Interviewer: The target is the XisI protein from Cyanobacteriota: MDTCLKYQSLIKNVLQNQAEYRATIPDGYTCQLVFDDERGQYLVLDMGWNGDKYLHATPIHLSLIEGKVWIHYDDTEDGIATDLMAAGVSQEDIVLGFRHPKIRQHTGFAVA

The starting design is an antibody Fv, numbered sequentially along each chain: VH: QVQLVQSGAEVKKPGSSVKVSCKASGGTYNFPPLSWVRQAPGQGLEWMGGIITVVGTANYAQKFQGRVTITADESTSTAYMELSSLRSEDTAVYYCARIFRVYSRERKDGGYVLTIWGQGTTVTVSS VL: QSALTQPASVSASPGQSITISCTGTSSDVGRYDPDSWYQQHPGKAPKLLIFDVSKRPSGVSHRFSGSKSGNTASLTISGLQAEDEADYYCASDAGIKGTVFGTGTKVTVL

A model of the two together, with the target as the first chain:
């Protein structure tokens, strides 16, 4: 299986685990996954009511671009990059997209 | 939600091998990492090995190292556990189970649990 | 032998509470810190009962609670019911790097 198809599967496994874990929290929110393989876009969405407060958020946004997994947003406590590496994504194939390009060379992850 | 469906019961002679399958179904795109656990009659649960199914990386318990081979075929969403050189003490129910990551405040490095279990495959080794 | 030790059996009458201990060992090779519990009825696959020491999956009764002190995890079943008669296993799980199960405890409801 080529690297692109493997990374699609690994991303989906990681985000499915995240969505299922988030569903164990009794906070009234619905967690939904949005996977678009053609555009290489992968999202976790939180929405719903907690008491009288409404939430709509995108805690995780990943892109798969030219064999690399870009992290655009990551509101997880331990960092989603750790999950991606544990699932089998190579560290040199992960880009911290939320970091300024000039800073990325100091992170130990890919610059682009 | 993902289900794990295992192959049927097997009766084997000492010295032979058995290969148990575990098919992930019910999910649209999910072939999660899996562990294999066995249970001899009247005994406890014993971890045999695990696999990152998508990439095929497997680890084995030292007790079974050299006798067990765990593989996966992502195209069919099926994992396999093969145990060779069977002995009577290998008579057991063999389970596959989904490895699930939990995000822990109690352990610094996080943790895992086995959340979805196959129905089990009884393997009987008798002469 | 397992690095996680449990009592072989525990029994009590309906409505009573029981506590099952699970004690890990320290060793030069590693430390076994139990953090999960599984319930197994006869002839059935195990079911996750407690994770992350004290958290319950959806659908698990509030009668089950978990705690930990040092290398010892405890499972408490309050308001004991007939369907709680089963085998219980603690575990320490590192994913594909391995699961260590406790020795198992048979709970009998008198």
């Amino acid at each position: 299986m080529d690297t692109c198809l493997k990374y699609q599967s690994l991303i989906k496994n990681v985000l499915q685990n995240q969505a299922e874990y988030r569903a164990t929290i009794p906070d009234g929110y619905t967690c939904q996954l949005v996977f678009d393989d053609e555009r290489g876009q992968y999202l976790v969405l939180d929405m719903g009511w907690n008491g009288d407060k409404y939430l709509h958020a995108t805690p995780i946004h990943l892109s798969l671009i030219e064999g690399k997994v870009w992290i655009h947003y990551d509101d997880t406590e331990d960092g989603i990059a750790t999950d991606l590496m544990a699932a089998g994504v190579s560290q040199e194939d992960i880009v911290l997209g939320f970091r300024h390009p000039k800073i990325r060379q100091h992170t130990g992850f890919a610059v682009a | 939600q993902v289900q794990l469906v295992q192959s049927g019961a097997e009766v084997k002679k000492p010295g032979s091998s058995v290969k148990v399958s575990c098919k992930a179904s019910g999910g649209t795109y999910n072939f999660p990492p899996l562990s294999w656990v066995r249970q001899a009659p009247g005994q406890g649960l014993e971890w045999m090995g695990g696999i990152i199914t998508v990439v095929g990386t497997a680890n084995y318990a030292q007790k079974f190292q050299g006798r067990v081979t765990i593989t996966a075929d992502e195209s069919t969403s099926t994992a396999y556990m093969e145990l060779s050189s069977l002995r009577s003490e290998d008579t057991a129910v063999y389970y596959c189970a989904r490895i699930f990551r939990v995000y822990s405040r109690e352990r610094k490095d996080g943790g895992y649990v086995l959340t979805i279990w196959g129905q089990g495959t009884t393997v009987t080794v008798s002469s | 032998q397992s690095a996680l030790t449990q009592p072989a059996s525990v029994s009590a009458s309906p409505g009573q509470s029981i506590t099952i201990s699970c004690t890990g060992t320290s060793s030069d090779v590693g430390r076994y810190d139990p953090d999960s519990w599984y319930q197994q009825h006869p002839g059935k696959a195990p079911k996750l009962l407690i994770f992350d020491v004290s958290k319950r999956p959806s659908g698990v009764s509030h009668r089950f609670s978990g705690s930990k002190s040092g290398n010892t995890a405890s499972l408490t079943i309050s308001g004991l019911q007939a369907e709680d008669e089963a085998d219980y296993y603690c575990a320490s799980d590192a994913g594909i790097k391995g699961t260590v199960f406790g020795t198992g405890t048979k709970v009998t409801v008198l």

How does it sit?

Designer: Mainly with its heavy chain against a helical face of the target. Heavy CDR-H1 meets target K12, N13 and F35, CDR-H2 covers K6, S9 and L10, and CDR-H3 reaches N17, Q18, E20, Y21 and D83. Every structure and effect here is predicted, and none is measured. This design is the first template, meaning the best so far.

Interviewer: Heavy I52V shortens a CDR-H2 residue grazing target A86 and A87, while heavy F100N replaces a CDR-H3 ring lying against N17, E20 and Y21. Is the variant predicted to be better, worse or the same?

Designer: Much worse, with no reliable pose. Asparagine probably cannot cover the surface that phenylalanine does, though I52V may contribute.

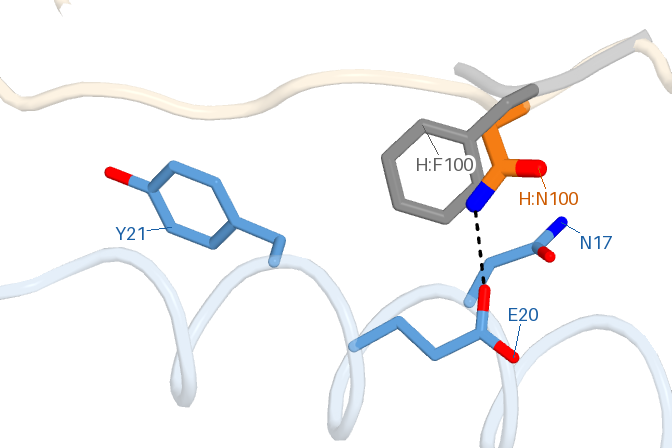
Heavy F100N beside target N17, E20 and Y21, with the old side chain gray, the new one orange and target residues blue. Each close-up shows one of several predicted models, with close polar atoms joined by dashes; the text follows the consensus of the predictions, so the two can differ.

Interviewer: Next come heavy N30S, heavy F100R and light F51A. In CDR-H1, N30 brushes target N13 and Q16, while light framework F51 skims Y21 and T24. Does predicted binding improve?

Designer: No, it declines sharply, and the model cannot place the antibody confidently. Arginine might pair with target E20, but plausibly makes a poor substitute for the flat ring.

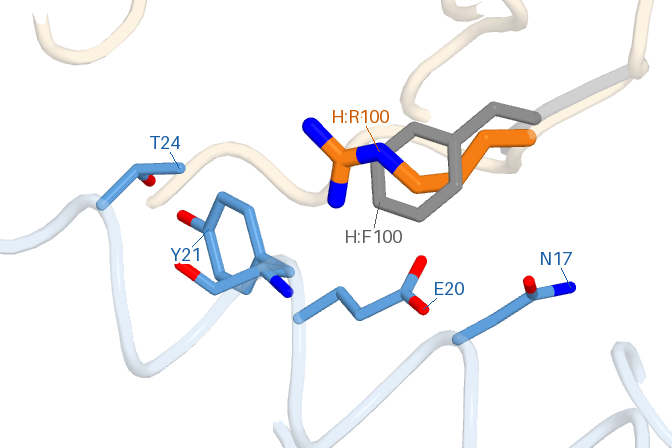
Heavy F100R with target N17, E20, Y21 and T24.

Interviewer: In CDR-H3, heavy V102 rests on target Y21. Heavy Y103 lies against Q18, Y21 and D83, hydrogen-bonding to Q18 and D83 and, through backbone, to Y21. Would V102Y with Y103R hurt the modelled grip?

Designer: Yes, severely, leaving no dependable pose. Tyrosine combines a packing ring with a hydrogen-bonding hydroxyl, an arrangement arginine probably cannot reproduce. Added bulk at 102 could also interfere.

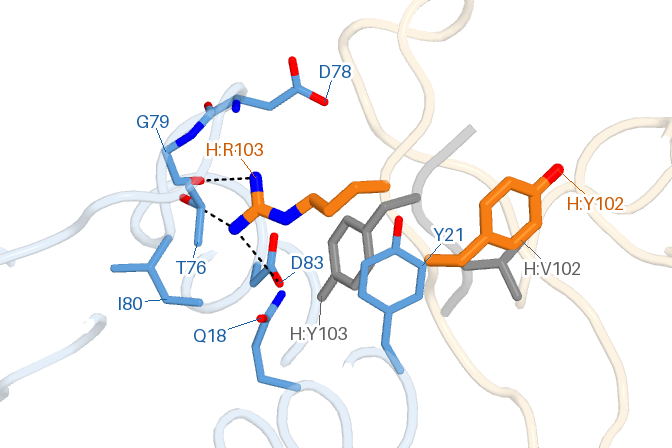
Heavy Y103R and V102Y near target Q18, Y21, D78 and D83.

Interviewer: Heavy Y29 in CDR-H1 leans on target K12 and F35, and heavy R105 in CDR-H3 just reaches E77. Were the binder to carry Y29R and R105E, how would it fare?

Designer: Likely far worse than the template, with its placement uncertain. Each substitution could bring like charges together, arginine beside target K12 and glutamate beside E77.

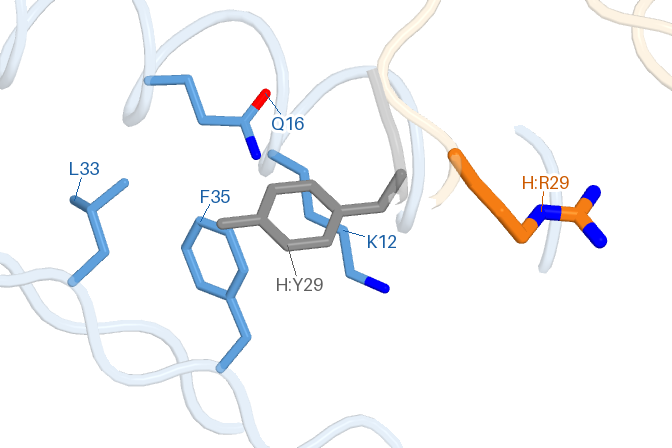
Heavy Y29R with target K12, Q16, L33 and F35.

Interviewer: Heavy F31R alters a CDR-H1 residue with a backbone hydrogen bond to target N13, and heavy Y103V replaces the tyrosine at Q18, Y21 and D83. Is predicted binding up, down or flat?

Designer: Far down, and no convincing pose emerges. Valine lacks tyrosine's reach and hydroxyl, while F31R might disturb the loop's shape.

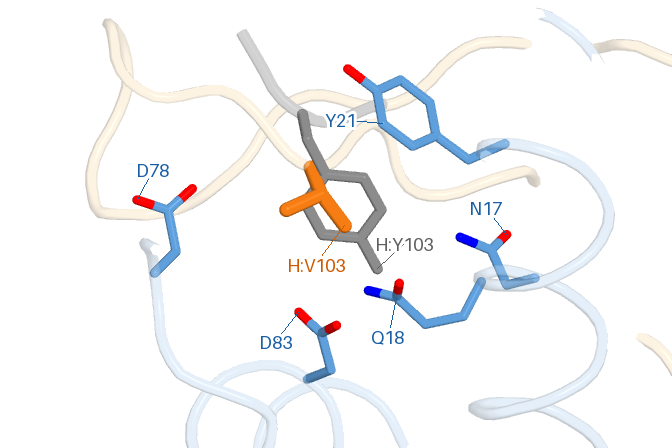
Heavy Y103V amid target N17, Q18, Y21, D78 and D83.

Interviewer: Heavy N30 and P32 in CDR-H1 both graze target N13, and N30 also Q16. True or false: N30D with P32V changes predicted binding very little.

Designer: False; it deteriorates greatly, without a trustworthy pose. Such faint contacts don't explain that. Proline may be holding the loop in shape.

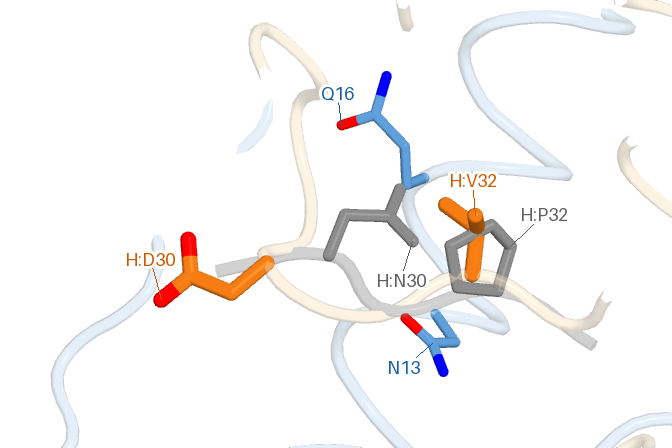
Heavy N30D and P32V overlaid on the template's pose near target N13 and Q16.

Interviewer: Heavy Y29H changes the ring on target K12 and F35, and heavy N30Y enlarges the residue beside N13 and Q16. Better, worse or the same in the prediction?

Designer: Better, so this variant becomes the template. H29 only brushes target S9 and K12, but Y30 now packs against N13 and Q16. A broad ring lying over those amide side chains plausibly outweighs the contact lost at 29, although the substitutions aren't separated.

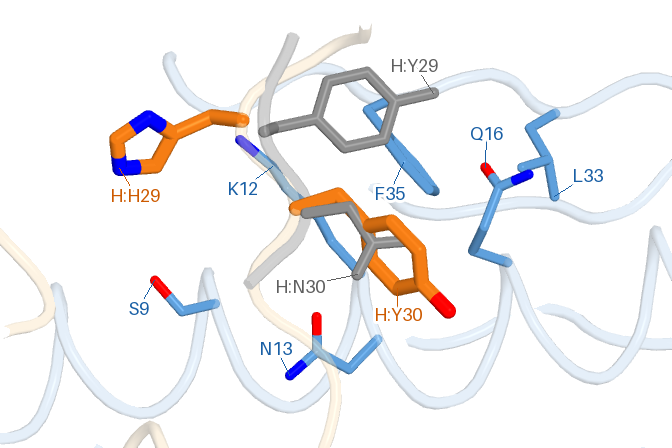
Heavy Y29H and N30Y with target S9, K12, N13, Q16 and F35.

Interviewer: Heavy P32T replaces the proline near target N13, and heavy Y103H the tyrosine still bonded to Q18 and D83. Is binding expected to improve?

Designer: No, it drops steeply, and the pose is unresolved. Histidine may be too short to make the same bonds, and losing proline could loosen CDR-H1.

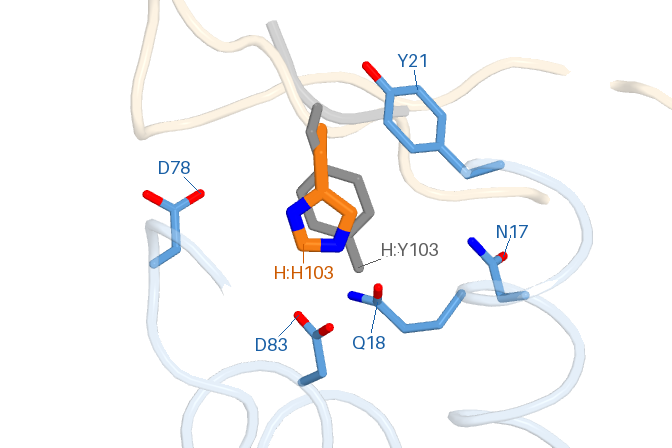
Heavy Y103H overlaid on the template's pose near target Q18, Y21 and D83.

Interviewer: Take heavy F31Y, I52L and V102W, at the backbone bond to target N13, the edge of A86 and A87, and the contact with Y21, respectively. Would they hurt the modelled grip?

Designer: Yes, badly, with no credible placement. Tryptophan may crowd a space suited to valine, but no single substitution can be blamed.

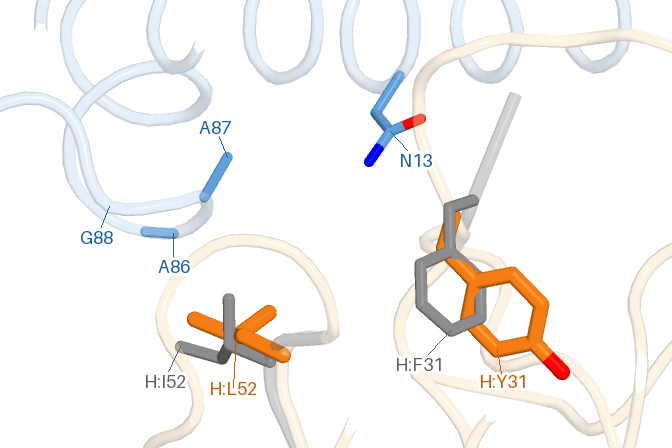
Heavy I52L and F31Y overlaid on the template's pose near target N13, A86, A87 and G88.

Interviewer: Heavy R101 in CDR-H3 has a salt bridge to target D83 and a backbone hydrogen bond to N17. How would R101G fare alongside heavy Y30I and Y103V, which replace the rings at N13 and Q18?

Designer: Likely far worse, and the model settles on no pose. Glycine cannot form the salt bridge, and the branched side chains probably cover less than the tyrosines.

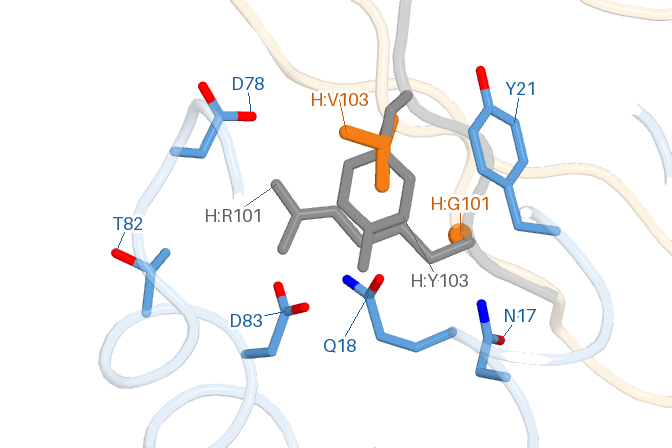
Heavy Y103V and R101G overlaid on the template's pose near target N17, Q18, Y21 and D83.

Interviewer: Heavy V54 in CDR-H2 nestles against target K6, S9 and L10, and light F51 skims Y21 and T24. With heavy V54P and light F51H, is predicted binding up, down or flat?

Designer: Down a long way, with no reliable pose. Proline could bend CDR-H2 away from that patch, though the light substitution may matter too.

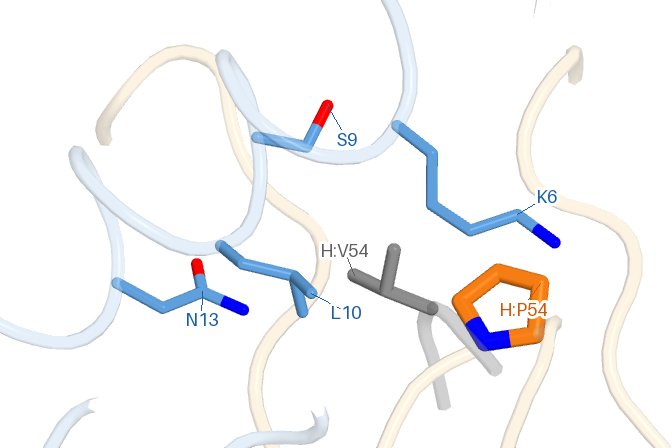
Heavy V54P overlaid on the template's pose near target K6, S9, L10 and N13.

Interviewer: Heavy F100M and Y103W replace the rings on target N17, E20 and Y21 and on Q18, Y21 and D83. True or false: predicted binding changes very little.

Designer: False; it deteriorates markedly. M100 packs only against E20. W103 lies against Y21, E77 and D78, hydrogen-bonding to D78. Heavy Y30 gains a hydrogen bond to E20, and light S58 one to the backbone of target A23. These apparently cannot repay the lost packing and the bonds to Q18 and D83.

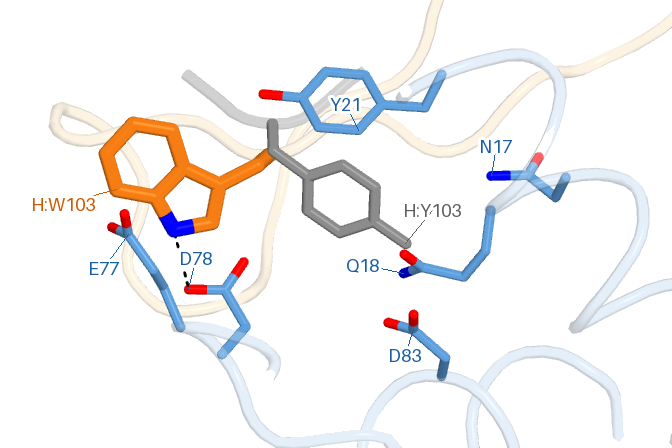
Heavy Y103W with target Q18, Y21, E77, D78 and D83.

Interviewer: Heavy I52V trims the residue near target A86 and A87, and heavy Y103F removes the hydroxyl from the tyrosine bonded to Q18 and D83. Is the prediction better, worse or the same?

Designer: Much worse, without a confident placement. That suggests a ring alone is insufficient at 103, although I52V clouds the inference.

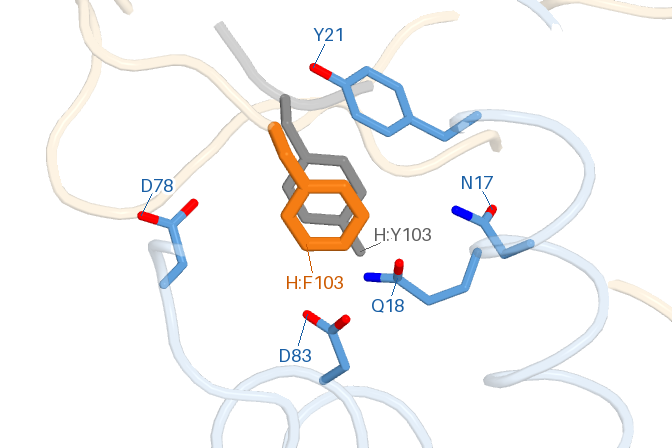
Heavy Y103F among target N17, Q18, Y21, D78 and D83.

Interviewer: Heavy R101Y and Y103V change both partners of target D83, and light K55I changes a CDR-L2 residue grazing Y21. Does predicted binding improve?

Designer: No, it falls heavily, and no dependable pose remains. The acidic D83 presumably misses both the positive charge and its hydrogen bond from 103.

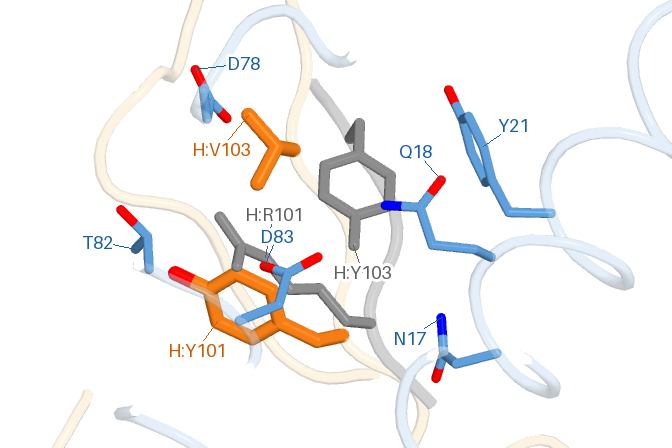
Heavy R101Y and Y103V overlaid on the template's pose near target N17, Q18, Y21 and D83.

Interviewer: Heavy Y30G removes the ring on target N13 and Q16. Heavy V55I enlarges a CDR-H2 residue now brushing K6, L10, A87 and G88. Would they hurt the modelled grip?

Designer: Yes, greatly. G30 merely grazes S9 and N13, and I55 skims L10 and G88. Heavy H29 picks up packing on target F35, and light K55 a hydrogen bond to Y21, but losing the ring probably costs more.

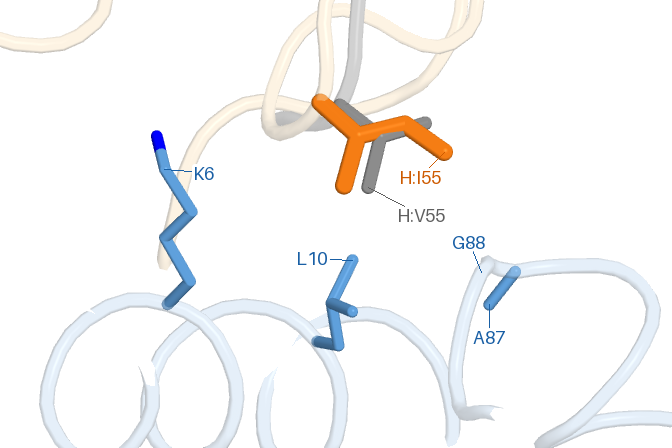
Heavy V55I with target K6, L10, A87 and G88.

Interviewer: Heavy H29 lightly touches target S9 and K12, heavy I52 grazes A86 and A87, and heavy R101 bonds to N17 and D83. How would H29Y, I52L and R101K fare?

Designer: Likely better than the template, and all are carried forward. Y29 again packs against K12 and F35, L52 still only grazes the alanines, and K101 keeps the backbone bond and salt bridge. Restored packing with the charge preserved is a plausible reason, but no substitution is isolated.

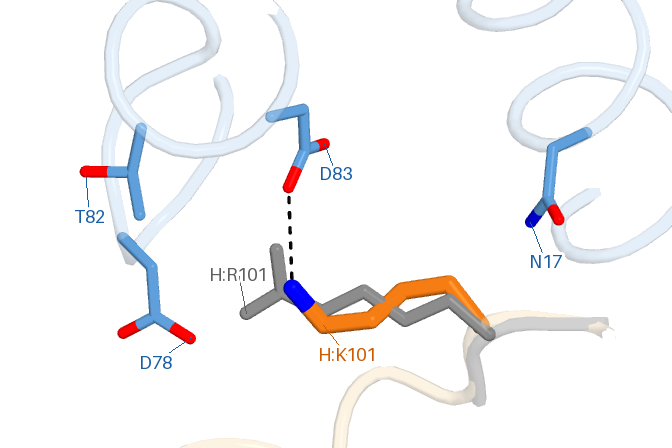
Heavy R101K with target N17, D78, T82 and D83.

Interviewer: Which design is best overall?

Designer: That last variant, which differs from the start by heavy N30Y, I52L and R101K. It is predicted to bind far better than the start, with a moderately confident interface: VH: QVQLVQSGAEVKKPGSSVKVSCKASGGTYYFPPLSWVRQAPGQGLEWMGGILTVVGTANYAQKFQGRVTITADESTSTAYMELSSLRSEDTAVYYCARIFKVYSRERKDGGYVLTIWGQGTTVTVSS VL: QSALTQPASVSASPGQSITISCTGTSSDVGRYDPDSWYQQHPGKAPKLLIFDVSKRPSGVSHRFSGSKSGNTASLTISGLQAEDEADYYCASDAGIKGTVFGTGTKVTVL

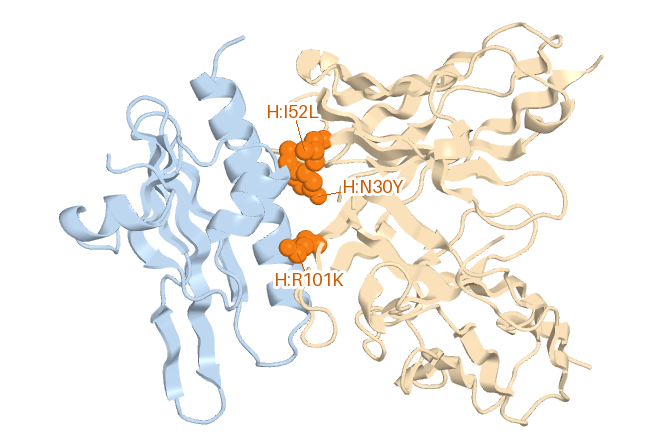
The final complex, with the target pale blue, the binder pale orange and side chains that differ from the start as orange spheres.

Interviewer: What does this target want from a binder?

Designer: The predictions favor aromatic rings along its helical face: heavy Y29 on target K12 and F35, heavy Y30 on N13 and Q16 with a hydrogen bond to E20, and heavy F100 on N17, E20 and Y21. They favor tyrosine at heavy 103, packing by Y21 and bonding to Q18 and D83. Positive side chains suit the target's acids, with heavy R98 at E20 and lysine or arginine at heavy 101 by D83. Compact heavy V54 and V55 cover the L10 patch, while the backbone of heavy F31 bonds to N13 and heavy framework E74 to S9.

They argue against replacing heavy F100, Y103 or P32, shrinking Y30, removing the charge at 101, or putting arginine at 29, proline at 54 or a large ring at 102. Because substitutions always come in groups here, each warning is an inference.